Reading an antibody interface with a Rieske domain protein

The target is a Rieske domain-containing protein from Methanosarcina: MVGKMSSEKVPEKGSNPDFEPPWFYAADENSLKEGKLLHVEPGGRNVLLLKTEGEIHAFTNICPHARCPMDRGRLEEFTLTCLCHGRRFDVRTGECLNDSLQLKRYKWKLEGGKIGVKIE

The starting binder is an antibody Fv: VH: EVQLVQSGAEVKKPGESLKISCKGSGYTSTKPLIGWVRQMPGKGLEWMGLINIKRSYTEYSPSFQGQVTISADKSITTAYLQWSSLKASDTAMYYCARPVSGHGRGLDSWGQGTLVTVSS VL: DIVMTQTPLSSPVTLGQPASISCRSSQSLDDDFDGAELSWLQQRPGQPPRLLIYEASVRHSGVPDRFSGSGAGTDFTLKISRVEAEDVGVYYCMQTYQFPRTFGGGTKVEIK

Computed backbone of the complex, before any changes:
């Protein structure tokens, strides 16, 4: 299983309608469709959400090669291609397949149909 | 120091098959990339493509797509370059080289080269 | 593909004198993190290439300080401050900014 589901069964004390730091609201679960790339800004950070083979993944939206927006890329099963200069990443690990680069991964969780991302 | 050791020189006729090898230390989890470079007699260097041995991912420069096969055997940390039917125009020196970490750090380790001569 | 153009094709140099090699790319090689994604390789007669300079100006480990690289954007230069007999060979620039990686055509340095 890629990503991290919250183990919390009970709402947090002092409830916040979305999330509390270091967790920030990113998107509604229903807005993230299979095969789509979604740029979000939880906690002001440029984050890419994607869903492939039924699994949610969260990464930086900034290509580590030359800072191109990753949400303008192409997702093919488990391969995310930055279309600016052709760097390809395995979405299960963030490892670059054709260069010595790493796409930063973020932890995420679901609460009440909402996706939260951990920004530290 | 990392070393890449290639198989010996080959003299072949058109239509014959050939598989040449590049064996090195440190192909494992930290340095999984091996690239192939062609140098035709009296000519410059040409990037052919690469293999990520850890992920079994192979990528070709467009002019070499369909012309050669890049493969590997990670159990013996060896990459291969293979032709199913050699042509006289395949006569060249072939190098393997290790891409260093990204951001333009180049190719810091090179094999000694394998001279392939194809003549009728 | 990014086209890499080197000049001159041949650089005959008197022993102990400087040499200068130019490389021009068809588009900028600057990235947002480090120096430009431009490397210089040396190929001595009968030997494989070896890395001299990366990020346009950073000397690779073990490379003598008589070698220096400079430039940004599309224009790059490799200089040898005092050419020695062992510096005879062909020098290539290479870009890693865009796939596929591409090389310049090479510059032959020789002692006259």
């Amino acid at each position: 299983m890629v990503g991290k589901m919250s183990s919390e069964k009970v709402p947090e004390k002092g409830s916040n309608p979305d999330f509390e730091p270091p967790w920030f609201y990113a998107a509604d679960e229903n807005s993230l469709k299979e095969g789509k790339l979604l740029h979000v800004e939880p906690g002001g950070r440029n984050v890419l959400l994607l869903k492939t083979e039924g699994e949610i993944h969260a990464f930086t939206n900034i290509c580590p090669h030359a800072r191109c927006p990753m949400d303008r890329g192409r997702l093919e099963e488990f391969t995310l291609t930055c279309l600016c200069h052709g760097r390809r990443f395995d979405v299960r690990t963030g490892e670059c397949l054709n260069d010595s680069l790493q796409l930063k991964r973020y932890k995420w969780k679901l609460e009440g149909g909402k996706i939260g991302v951990k920004i530290e | 120091e990392v070393q890449l050791v290639q198989s010996g020189a080959e003299v072949k006729k058109p239509g014959e098959s050939l598989k040449i090898s590049c064996k090195g230390s440190g192909y494992t989890s930290t340095k999984p990339l091996i690239g192939w470079v062609r140098q035709m007699p009296g000519k410059g260097l040409e990037w052919m493509g690469l293999i990520n041995i850890k992920r079994s991912y192979t990528e070709y420069s467009p002019s070499f797509q369909g012309q050669v096969t890049i493969s590997a055997d990670k159990s013996i940390t060896t990459a291969y370059l293979q032709w199913s039917s050699l042509k006289a125009s395949d006569t060249a020196m072939y190098y393997c080289a290790r891409p260093v970490s990204g951001h333009g750090r180049g190719l810091d380790s090179w094999g000694q080269g394998t001279l392939v001569t194809v003549s009728s | 593909d990014i086209v890499m153009t080197q000049t001159p094709l041949s650089s005959p140099v008197t022993l102990g004198q400087p040499a200068s090699i130019s490389c021009r790319s068809s588009q900028s090689l600057d990235d947002d993190f480090d120096g430009a994604e431009l490397s210089w390789l040396q190929q001595r007669p009968g030997q494989p290439p070896r890395l001299l300079i990366y990020e346009a100006s950073v000397r690779h480990s073990g490379v003598p300080d008589r070698f220096s690289g400079s430039g940004a954007g599309t224009d790059f230069t490799l200089k040898i401050s005092r050419v020695e007999a062992e510096d005879v060979g062909v020098y290539y620039c290479m870009q890693t900014y865009q796939f596929p990686r591409t090389f310049g055509g090479g510059t032959k340095v020789e002692i006259k």

The site takes in a target loop from Cys63 to Arg67 and a stretch of strand and loop from His85 to Leu101, mixing charged and polar side chains with leucines. Binder residues always carry the label VH or VL, and unlabelled residues belong to the target. Numbering is sequential along each chain. Every structure and every effect on binding described here comes from computation, not from experiment.

Trial 1 puts serine in place of VH Gly102, which makes a backbone-to-backbone hydrogen bond from CDR-H3 to Ser100. The mutation is predicted to leave the stability of the complex essentially unchanged. Serine only grazes its target neighbours, so its hydroxyl seems to find no useful partner. The starting design remains the current lead.

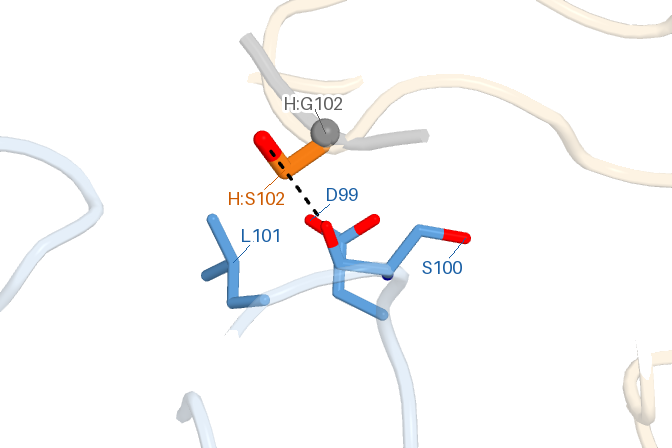
Serine (orange) in place of VH Gly102 (gray), with target Asp99, Ser100 and Leu101 (blue). Each close-up shows one of several predicted models, with close polar atoms joined by dashes; the discussion ignores those that don't recur across predictions.

Trial 2 puts threonine in place of VH Glu59, a CDR-H2 residue that lies against Asn98 and hydrogen-bonds to it. Afterward the binder is predicted to bind more loosely. No reliable pose emerges, so it is only a guess that threonine is too short to reach Asn98.

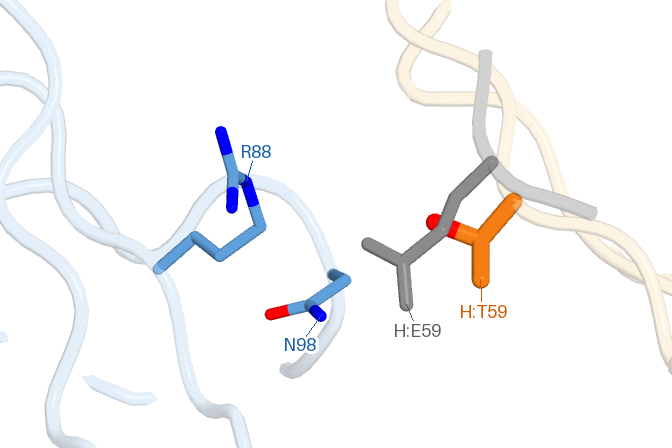
Threonine in place of VH Glu59, with target Arg88 and Asn98.

Trial 3 puts leucine in place of VL Asp31, which brushes His65 from CDR-L1. Basically, predicted binding goes nowhere. Leucine skims His65 and Ala66, and although VL Phe33 and VL Arg101 lose some contacts, the position appears tolerant.

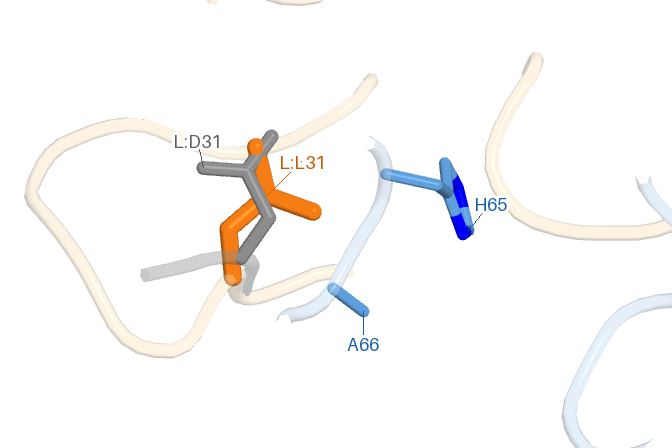
Leucine in place of VL Asp31, with target His65 and Ala66.

Trial 4 puts methionine in place of VH Leu33, which rests on Asp99 from CDR-H1, and glutamate in place of VL Tyr97 in CDR-L3. The tyrosine packs against His65 and His85, hydrogen-bonds to His85, and bonds through its backbone to His65 and Arg87. The predicted effect on binding, judged against the current lead, is a reduction. The pose is too uncertain to interpret, and neither mutation can be blamed alone.

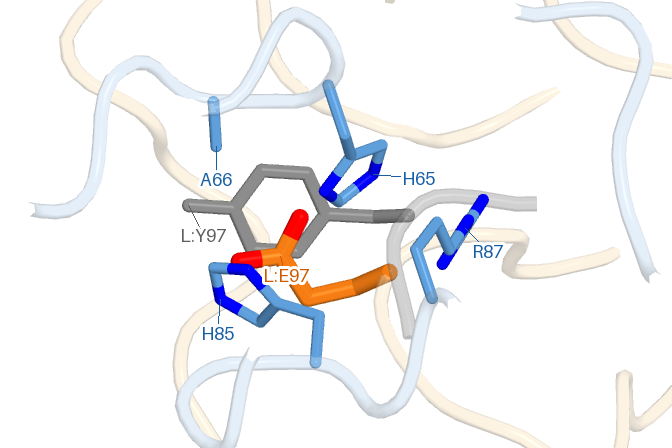
Glutamate in place of VL Tyr97, with target His65, His85 and Arg87.

Trial 5 puts leucine in place of VL Tyr97, the ring lying against His65 and His85. This is predicted to stabilize the complex, and the variant becomes the current lead. Leucine keeps the backbone bonds and the His85 packing, but gives up the His65 packing and the His85 hydrogen bond. VH His103 and VL Arg101 lose contacts too. A smaller nonpolar group may sit more easily here, though the contacts do not explain the gain.

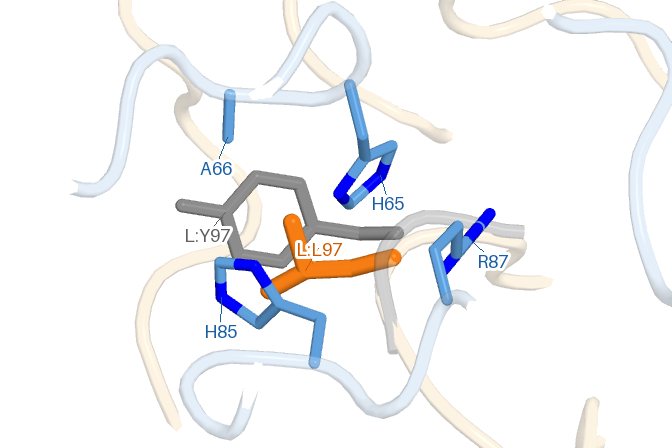
Leucine in place of VL Tyr97, with target His65, His85 and Arg87.

Trial 6 puts glutamine in place of VH Glu59, a hydrogen-bond partner of Asn98. After this mutation the binder is expected to bind as before. The amide keeps the bond, suggesting that reach and polarity matter more than charge.

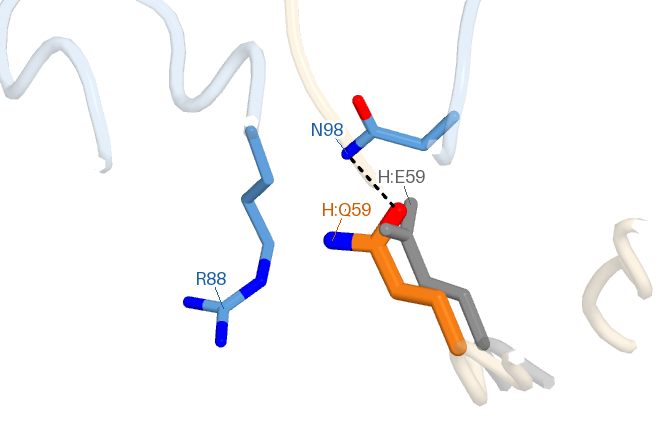
Glutamine in place of VH Glu59, with target Arg88 and Asn98.

Trial 7 puts tyrosine in place of VH Arg55, a CDR-H2 residue that forms a salt bridge with Glu95 and leans on Leu97. This pushes predicted binding upward, and the mutation joins the current lead. Tyrosine lies across Asp90, Glu95 and Leu97 and hydrogen-bonds to Thr93 and Glu95, while VL Arg101 regains a salt bridge with Asp99. A broad ring with a polar tip probably fits this patch better than a flexible charged chain.

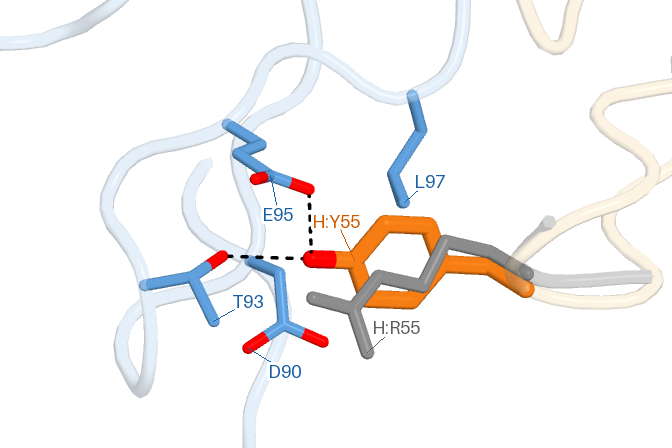
Tyrosine in place of VH Arg55, with target Asp90, Thr93, Glu95 and Leu97.

Trial 8 puts glutamate in place of VH Tyr57, which rests on Arg88 and Leu97 from CDR-H2. Against the current lead, the computed effect is a reduction in binding. Glutamate still touches Leu97, and both it and VH Glu59 form salt bridges with Arg88. These pairs apparently cannot repay the loss of the ring, perhaps because charges are costly to strip of water.

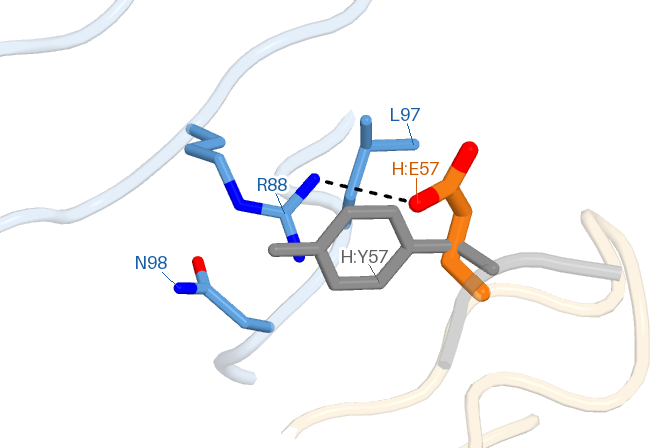
Glutamate in place of VH Tyr57, with target Arg88, Leu97 and Asn98.

Trial 9 puts arginine in place of VH Gly102, now only faintly in contact with Asp99 and Leu101. The modelled complex is about as stable as before. Arginine merely brushes Pro64, Ser100 and Leu101, and like serine seems to find nothing to hold.

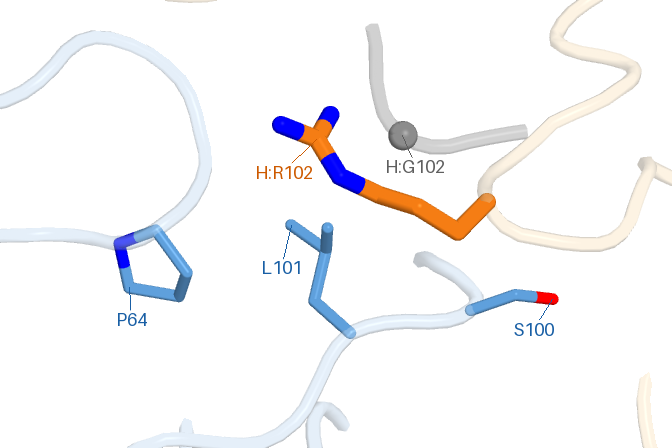
Arginine in place of VH Gly102, with the old binder overlaid on the new pose beside target Pro64, Ser100 and Leu101.

Trial 10 puts asparagine in place of VH Lys31, which has no steady target contact in CDR-H1, and aspartate in place of VL Glu37, a CDR-L1 residue hydrogen-bonded to His65 and salt-bridged to Arg87. The binder is then predicted to bind tighter, and both mutations enter the current lead. Asparagine grazes Ser100, aspartate keeps the His65 bond without the salt bridge, and the VL Asp32 backbone gains a bond to Arg67. The shorter acid may let CDR-L1 settle differently, but the credit cannot be assigned to either mutation.

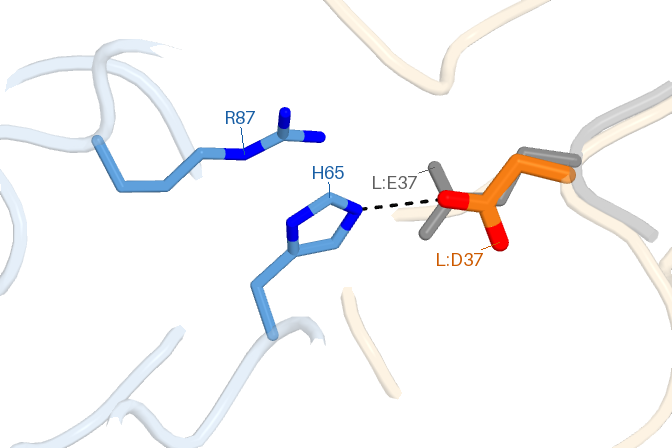
Aspartate in place of VL Glu37, with target His65 and Arg87.

Trial 11 puts leucine in place of VH Tyr55, which contacts Asp90, Thr93, Glu95 and Leu97. Basically, this pushes predicted binding downward. Leucine still meets Glu95 and Leu97, but the Asp90 contact and the hydrogen bonds to Thr93 and Glu95 vanish, a plausible cause of the loss.

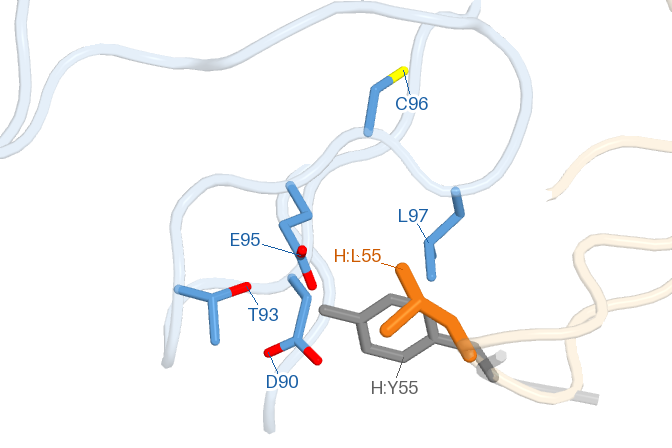
Leucine in place of VH Tyr55, with target Asp90, Thr93, Glu95 and Leu97.

Trial 12 puts glycine in place of VL Asp32, which lies against Arg67 and bonds to it through the backbone. The expected effect on binding, relative to the current lead, is neutral. The backbone bond survives, while VH Asn52 gains a bond to Cys96 and VH Ser101 meets Ser100. The side chain seems dispensable, unless those gains mask its loss.

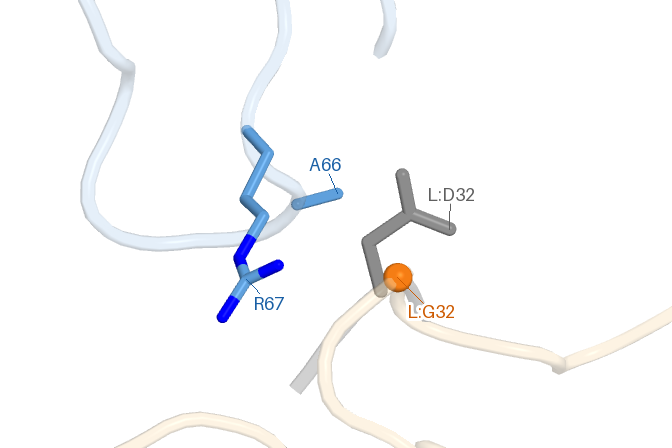
Glycine in place of VL Asp32, with target Ala66 and Arg67.

Trial 13 puts glutamate in place of VH Thr30, which grazes Ser100 from CDR-H1, and tyrosine in place of VL Asp32, the partner of Arg67. Together they leave predicted stability about the same. Glutamate likewise grazes Ser100, and tyrosine only skims Ala66 and Arg67, so even the backbone bond may be optional.

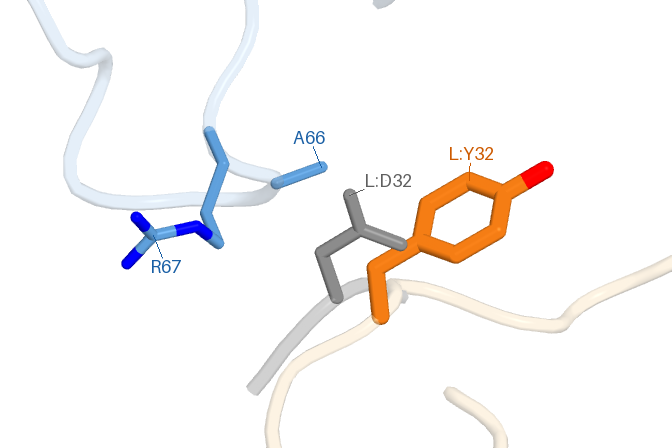
Tyrosine in place of VL Asp32, with target Ala66 and Arg67.

Trial 14 puts phenylalanine in place of VH Tyr57, which rests on Arg88 and Leu97 and now hydrogen-bonds to Arg88, and glutamine in place of VL Phe99, which covers Arg87 and Asn98 from CDR-L3. After these mutations the binder is expected to bind more loosely. Phenylalanine keeps the packing and adds Asn98 but loses the hydrogen bond, while glutamine hardly reaches His85 and Asn98. The missing hydroxyl, the missing VL ring or both could be responsible.

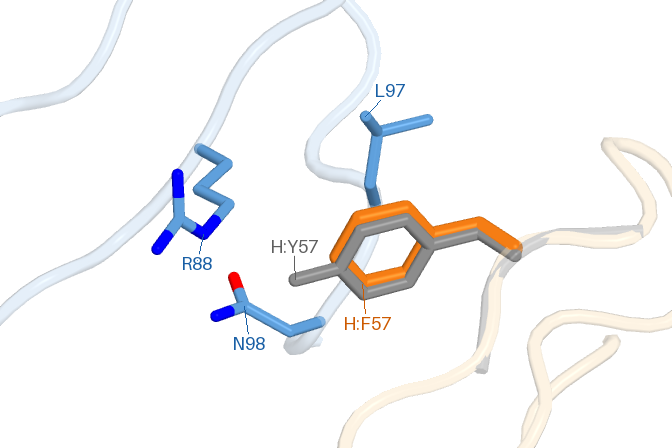
Phenylalanine in place of VH Tyr57, with target Arg88, Leu97 and Asn98.

Trial 15 puts phenylalanine in place of VH Tyr55, the hydrogen-bond partner of Thr93 and Glu95. This moves computed binding downward. The ring still covers Asp90, Glu95 and Leu97, but the hydrogen bonds are gone, which points to the hydroxyl as a contributor in its own right.

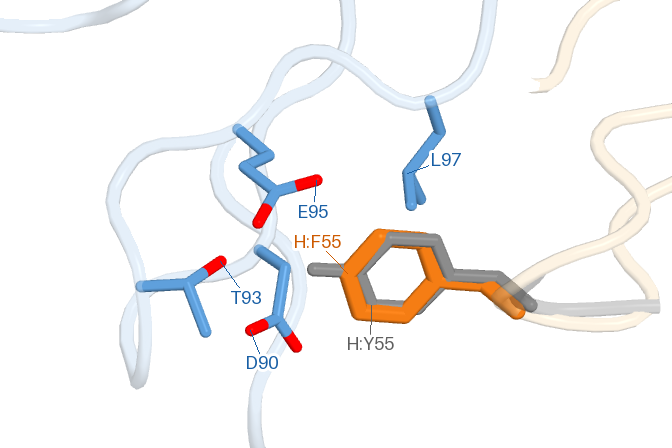
Phenylalanine in place of VH Tyr55, with target Asp90, Thr93, Glu95 and Leu97.

Trial 16 puts threonine in place of VH Val100, which lightly touches Ser100 from CDR-H3. Judged against the current lead, the predicted effect on binding is neutral. Threonine touches Ser100 just as lightly, and a similar shape at the rim probably changes little.

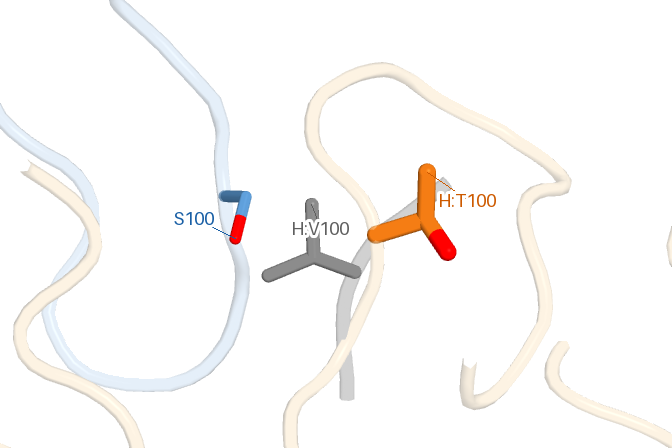
Threonine in place of VH Val100, with target Ser100.

Trial 17 puts arginine in place of VH Tyr55, which contacts Asp90, Thr93, Glu95 and Leu97, and phenylalanine in place of VL Leu97, which rests on His85 and bonds through its backbone to Arg87. The pair is predicted to destabilize the complex greatly. Yet arginine forms salt bridges with Asp90 and Glu95 and retains the Thr93 and Leu97 contacts, and phenylalanine adds contacts with His65, though VL Gln98 leaves His85. The contacts do not explain so large a drop. Earlier trials suggest that both positions may suffer, but their shares are unknown.

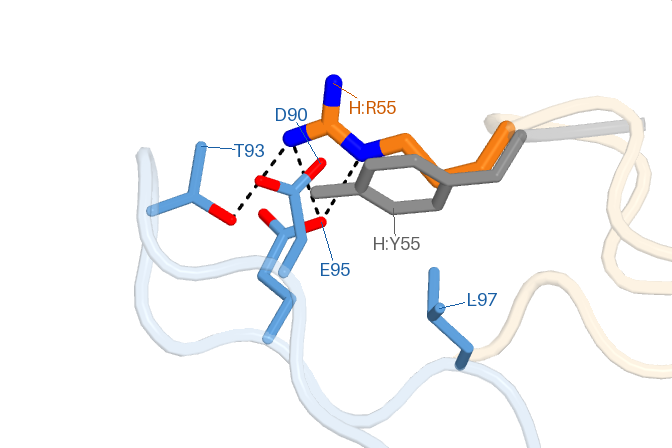
Arginine in place of VH Tyr55, with target Asp90, Thr93, Glu95 and Leu97.

The best design overall comes from trial 10 and carries VH Asn31, VH Tyr55, VL Asp37 and VL Leu97. It is predicted to bind far better than the start, with moderate confidence in the modelled interface.

Its sequence is: VH: EVQLVQSGAEVKKPGESLKISCKGSGYTSTNPLIGWVRQMPGKGLEWMGLINIKYSYTEYSPSFQGQVTISADKSITTAYLQWSSLKASDTAMYYCARPVSGHGRGLDSWGQGTLVTVSS VL: DIVMTQTPLSSPVTLGQPASISCRSSQSLDDDFDGADLSWLQQRPGQPPRLLIYEASVRHSGVPDRFSGSGAGTDFTLKISRVEAEDVGVYYCMQTLQFPRTFGGGTKVEIK

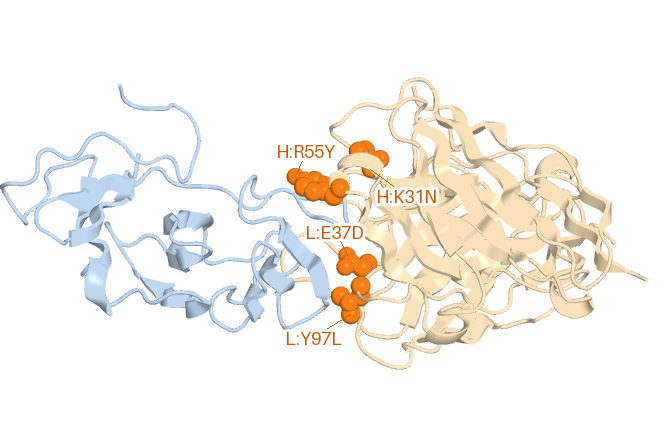
The whole final complex, with the target pale blue, the binder pale orange and side chains that differ from the start as orange spheres.

The predictions favor a binder that covers target Leu97 and its polar neighbours with CDR-H2. VH position 55 does best with tyrosine, which supplies both a ring and a hydroxyl for Thr93 and Glu95. VH position 57 favors tyrosine against Arg88, and VH position 59 a polar side chain long enough to reach Asn98, charged or not. Around His65, His85 and Arg87, the favored arrangement has CDR-L3 backbone hydrogen bonds and a compact leucine at VL position 97. VL Phe99, VL Asp37 and VH Asn31 are worth keeping, though each is tested only in a pair.

The models offer little reward for changing VH positions 30, 100 and 102 or VL positions 31 and 32. They argue against shortening VH position 59 to threonine, removing the hydroxyl of VH Tyr55, or trading either CDR-H2 tyrosine for a charged residue, even one that makes a salt bridge.